Design review of a minibinder against an HTH HARE-type domain

The binder covers a mainly helical surface of an HTH HARE-type domain-containing protein from Phycisphaerales, where hydrophobic side chains lie among polar ones, beside a basic loop. The starting binder was a 63-residue, three-helix design. All structures and outcomes here are computed predictions, untested by experiment.

Target sequence: MSRALVRVSYQDLVAEMRRRQRSVGALEAKRAKLLKQLRELDRTIKTLAGKGTGAPSARGGGRAKNAMTLTQALEKVLSNKTMTVTDAADAVKDAGYRTNSNNFRTQVNIALIKSGKFKRVGRGQYTVK

Starting binder: SKEMLIKEVVEMLEFIIEQNGYSDDPEALAELEANKKKLKIMTIDEILRDWGQPLYMYKNGDQ

Every substitution was made in the binder and judged against the working design, the best one so far.

The variant with arginine in place of Ser1 was a weaker predicted binder than the starting design. Neither residue held a steady contact at this chain end. The pose shifted, but the contacts did not explain the loss.

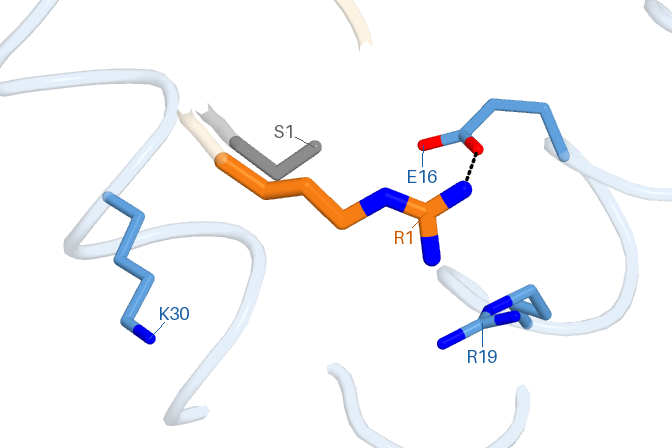
Arginine (orange) in place of Ser1 (gray), with target residues Glu16, Arg19 and Lys30 (blue). Here and below, any dashes link polar atoms that lie close in one sampled model; the text counts only contacts that most of the models share.

Predicted binding with lysine in place of Asp25 remained comparable. Both loop residues only grazed the target's Arg123, probably too lightly for the charge reversal to matter.

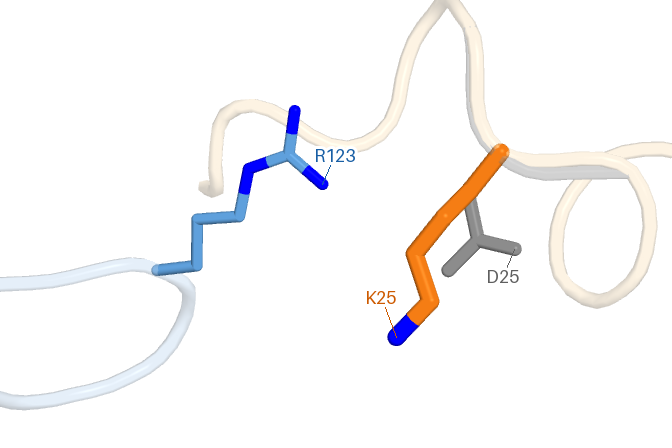
Lysine in place of Asp25, with target Arg123.

With tryptophan in place of Asp25, asparagine in place of Leu48 and phenylalanine in place of Pro54, modelled binding dropped sharply. No reliable pose emerged. In the third helix, Leu48 had rested on the target's Tyr10, and Pro54 on its Thr106 and Gln107. Lost hydrophobic packing or added bulk could be responsible, but the effects could not be separated.

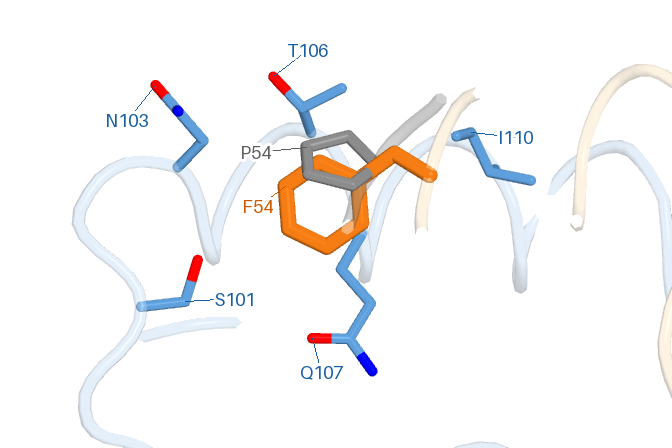
Phenylalanine in place of Pro54, with target Ser101, Asn103, Thr106, Gln107 and Ile110.

Carrying histidine in place of Trp51, the binder was predicted to be weaker than the working design. The tryptophan, in the third helix, had lain against the target's Asn103 and Thr106; histidine only hydrogen-bonded to Asn103. The pose moved, and binder Glu31 lost its salt bridge to target Arg105. The new bond apparently could not offset these losses.

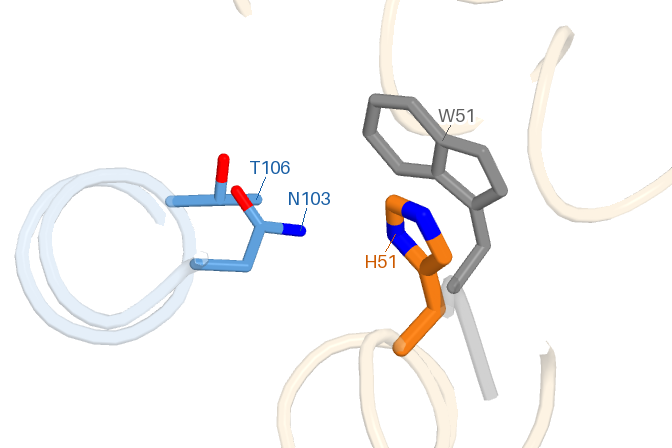
Histidine in place of Trp51, with target Asn103 and Thr106.

The variant with phenylalanine in place of Asp24 was computed to be an equivalent binder. The loop gave up a salt bridge to the target's Arg123, and the ring found no steady partner in the shifted pose. That charge pair therefore seemed dispensable.

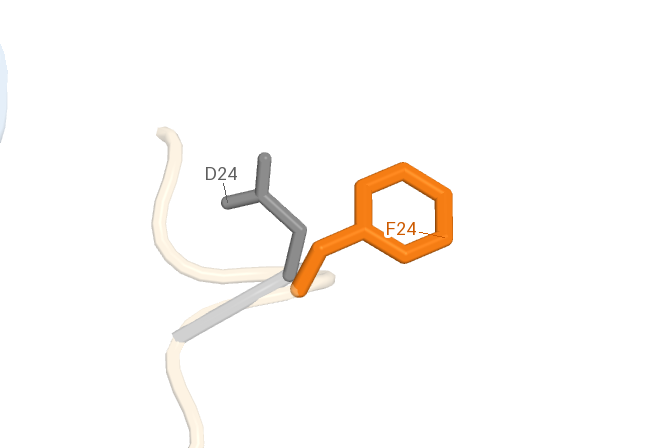
Phenylalanine in place of Asp24, with no target residue near enough to draw.

Expected binding with isoleucine in place of Leu55 was about the same. The pose shifted and a faint third-helix contact with the target's Tyr10 disappeared, suggesting it had contributed little.

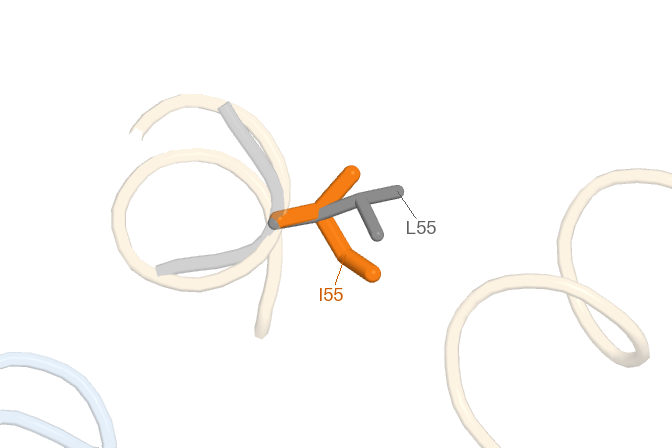
Isoleucine in place of Leu55, with no target residue within drawing range.

With tryptophan in place of Lys59, binding fell in the model. The lysine, late in the third helix, had packed against the target's Leu38, whereas the ring met target Arg7 in an altered pose. Its bulk may have favored a poorer arrangement.

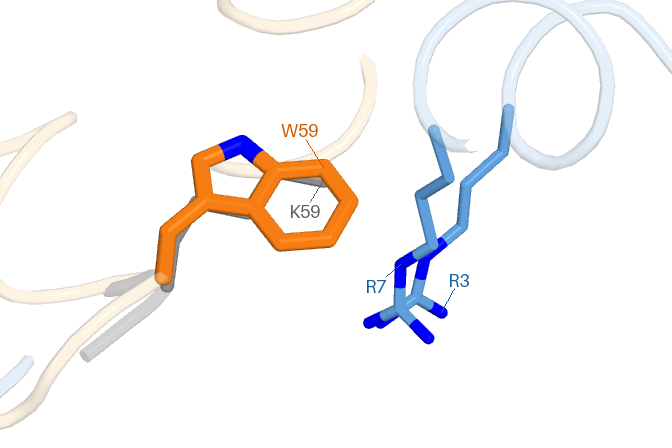
Tryptophan in place of Lys59, with target Arg3 and Arg7.

With aspartate in place of Gln53, the binder was predicted to be no different in strength. Although the pose moved, both third-helix residues merely brushed the target's Ser101 and Gln107, leaving the new charge little apparent role.

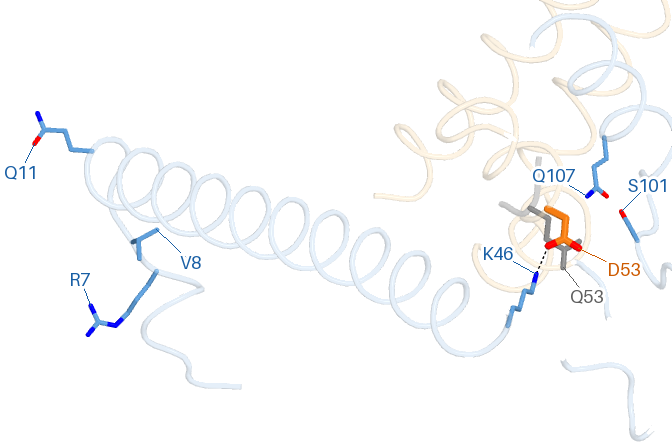
Aspartate in place of Gln53, with target residues including Ser101 and Gln107.

The variant with phenylalanine in place of Glu31 was a weaker binder in the prediction. The second helix lost its salt bridge to the target's Arg105, and the ring made no lasting contact. As the pose shifted, binder Asn20 also lost its backbone hydrogen bond to target Gly124. The charge pair may have helped hold the binder in register.

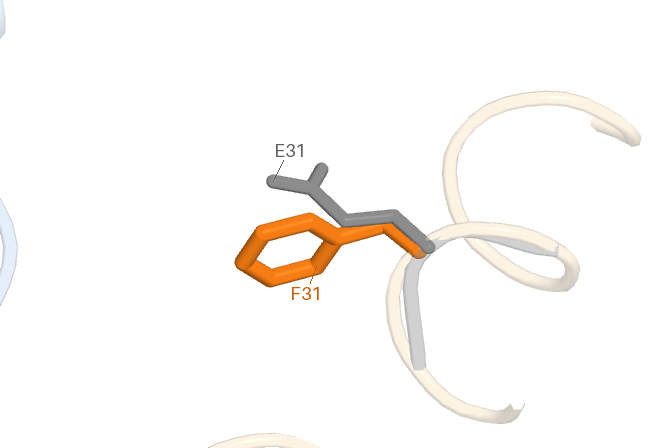
Phenylalanine in place of Glu31, with no target residue close enough to show.

Modelled binding with serine in place of Asp45 stayed comparable. Neither third-helix residue had a steady target partner. The pose changed and binder Asp62 lost its hydrogen bonds to the backbone of target Leu70 and Thr71, at no evident cost.

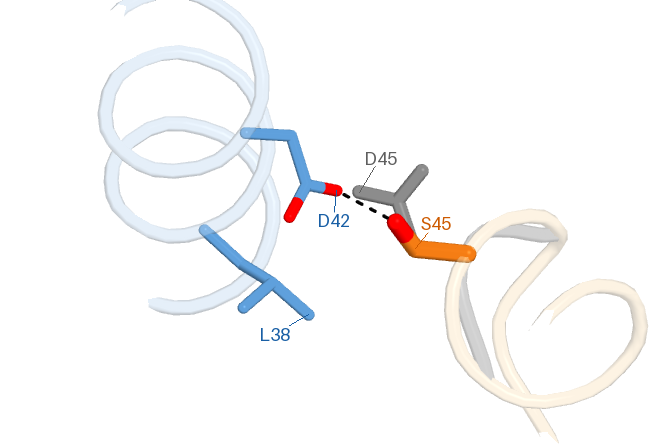
Serine in place of Asp45, with target Leu38 and Asp42.

With methionine in place of Tyr22 and tyrosine in place of both Trp51 and Lys59, predicted binding held steady. In a shifted pose, Met22 barely reached the target's Arg123 and Gly124, giving up the tyrosine's packing and its hydrogen bond to the Arg123 backbone. Tyr51 only skimmed target Asn103, and Tyr59 traded target Leu38 for Tyr10. Binder Met12 left target Thr106, and binder Asp62 again lost its bonds to the target backbone. The contacts did not explain why so much was tolerated.

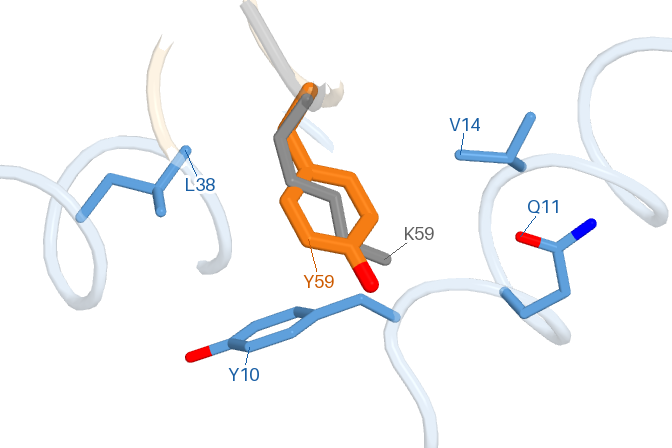
Tyrosine in place of Lys59, with target Tyr10, Gln11, Val14 and Leu38.

Carrying serine in place of Glu8, phenylalanine in place of Ile16 and arginine in place of Lys59, the binder was expected to be far weaker. Ser8 gained a glancing contact with target Leu38, and Arg59 packed on target Leu38 and Asp42. In the first helix, Phe16 kept the isoleucine's contacts with target Asn109 and Ile110 and added Thr106 and Ile113. Binder Gln53 settled against target Gln107, but binder Met12 and Met57 came away from target Ile110 and Ala111, respectively. The ring may have crowded this patch, though it was never tested alone.

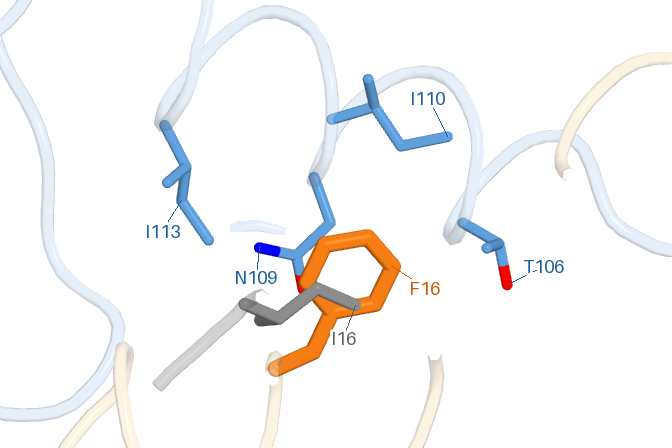
Phenylalanine in place of Ile16, with target Thr106, Asn109, Ile110 and Ile113.

The variant with asparagine in place of Glu8 was predicted to match the working design. The pose shifted, but neither first-helix residue engaged the target steadily, so the charge appeared unimportant.

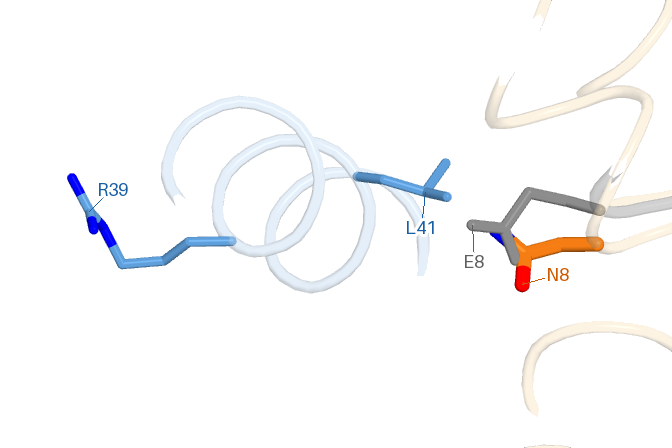
Asparagine in place of Glu8, with target Arg39 and Leu41.

Computed binding with tyrosine in place of Asp45 also remained comparable. In a changed pose, the ring just reached the target's Thr44. Together with the serine result, this suggested a permissive position.

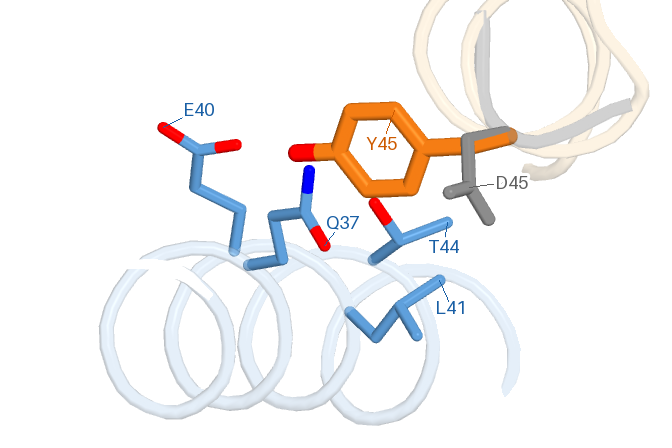
Tyrosine in place of Asp45, with target Gln37, Glu40, Leu41 and Thr44.

With glutamate in place of Lys59, binding held level in the model. The pose moved, and contact with the target's Leu38 vanished without replacement. Losing that contact was thus unlikely, by itself, to explain the earlier result with tryptophan here.

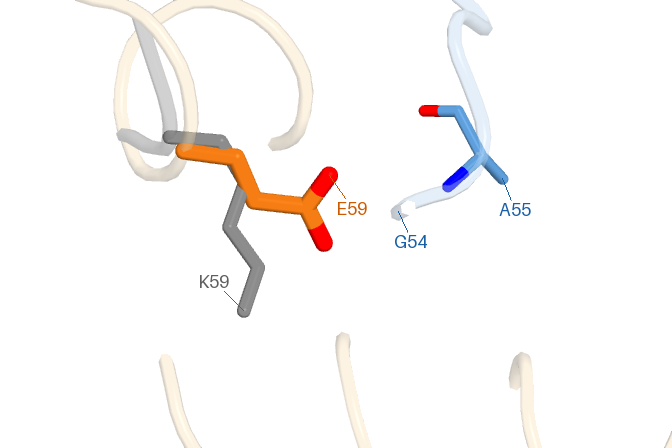
Glutamate in place of Lys59, with target Gly54 and Ala55.

Carrying methionine in place of Gly61, the binder was predicted to be stronger, and this variant became the working design. The glycine, in the C-terminal loop, had made no steady contact. Methionine packed against the target's Ala111, Lys114 and Ser115, and its backbone hydrogen-bonded to Lys114. As the pose adjusted, binder Gln53 gained a hydrogen bond to target Gln107, binder Tyr58 left target Ile110, and binder Asp62 lost its bonds to the target backbone. The flexible nonpolar side chain probably helped by covering more of the target helix.

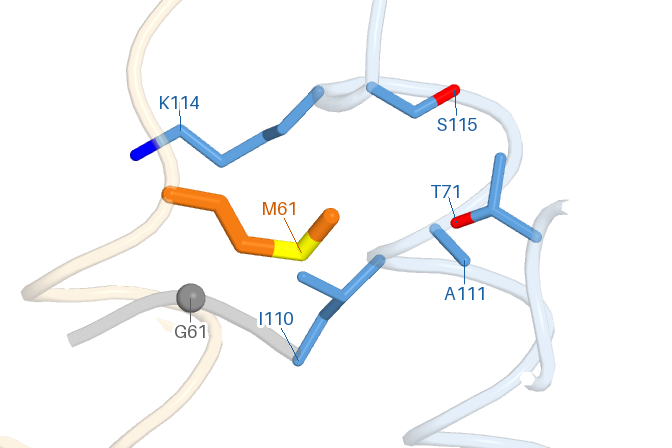
Methionine in place of Gly61, with target Thr71, Ile110, Ala111, Lys114 and Ser115.

The variant adding methionine in place of Tyr22, serine in place of Ala34 and serine in place of Pro54 was a stronger predicted binder than the working design, and was kept. Met22 packed on the target's Arg123, without the tyrosine's hydrogen bond or its contact with target Gly124. Position 34, in the second helix, still had no steady partner. Ser54 lightly touched target Asn103, Thr106, Gln107 and Ile110, where proline had packed on Thr106 and Gln107. Binder Ile16 gained target Ile113, while the new hydrogen bonds from binder Gln53 and Met61 were lost. Removing proline may have relaxed the third helix, but no substitution could be credited individually.

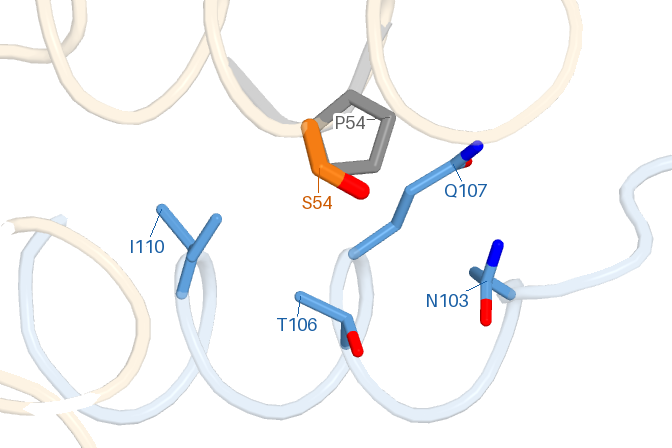
Serine in place of Pro54, with target Asn103, Thr106, Gln107 and Ile110.

That design, carrying Met22, Ser34, Ser54 and Met61, was the best overall. It was predicted to bind better than the start, with a confidently modelled interface.

Final binder: SKEMLIKEVVEMLEFIIEQNGMSDDPEALAELESNKKKLKIMTIDEILRDWGQSLYMYKNMDQ

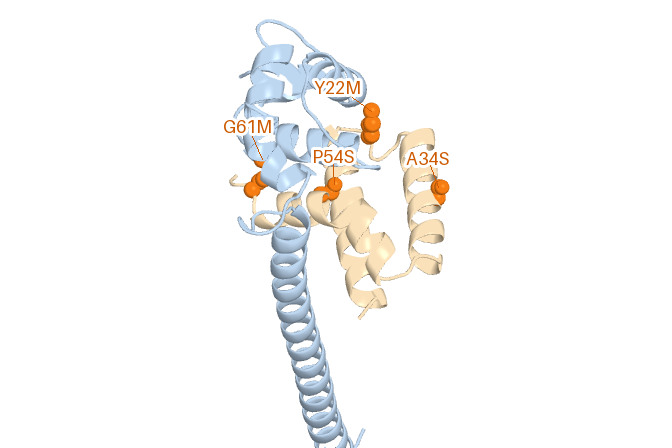
The final complex, with the target pale blue, the binder pale orange and the side chains that differ from the start as orange spheres.

The predictions favor nonpolar coverage of the target helix around Ile110, Ala111, Ile113 and Lys114, supplied by binder Met12, Phe15, Ile16 and Met57. Methionine at binder position 61 extended that coverage and was the only substitution to help on its own. The predictions also favor an acidic side chain at position 31 facing target Arg105, and tryptophan over histidine at 51 against target Asn103 and Thr106, although tyrosine was tolerated there in combination. Binder Gln19 and Asn20 hydrogen-bonded to the target's Arg120 to Tyr126 segment, and binder Asp50 to target Asn102 and Asn103, but these positions were never varied.

Binder positions 8, 24, 25, 45, 53 and 55 tolerated the single substitutions tried. The predictions argue against arginine at 1, histidine at 51, phenylalanine at 31 and tryptophan at 59. They also suggest caution with phenylalanine at 16 or 54 and asparagine at 48, each seen only within a combination predicted to bind far more weakly.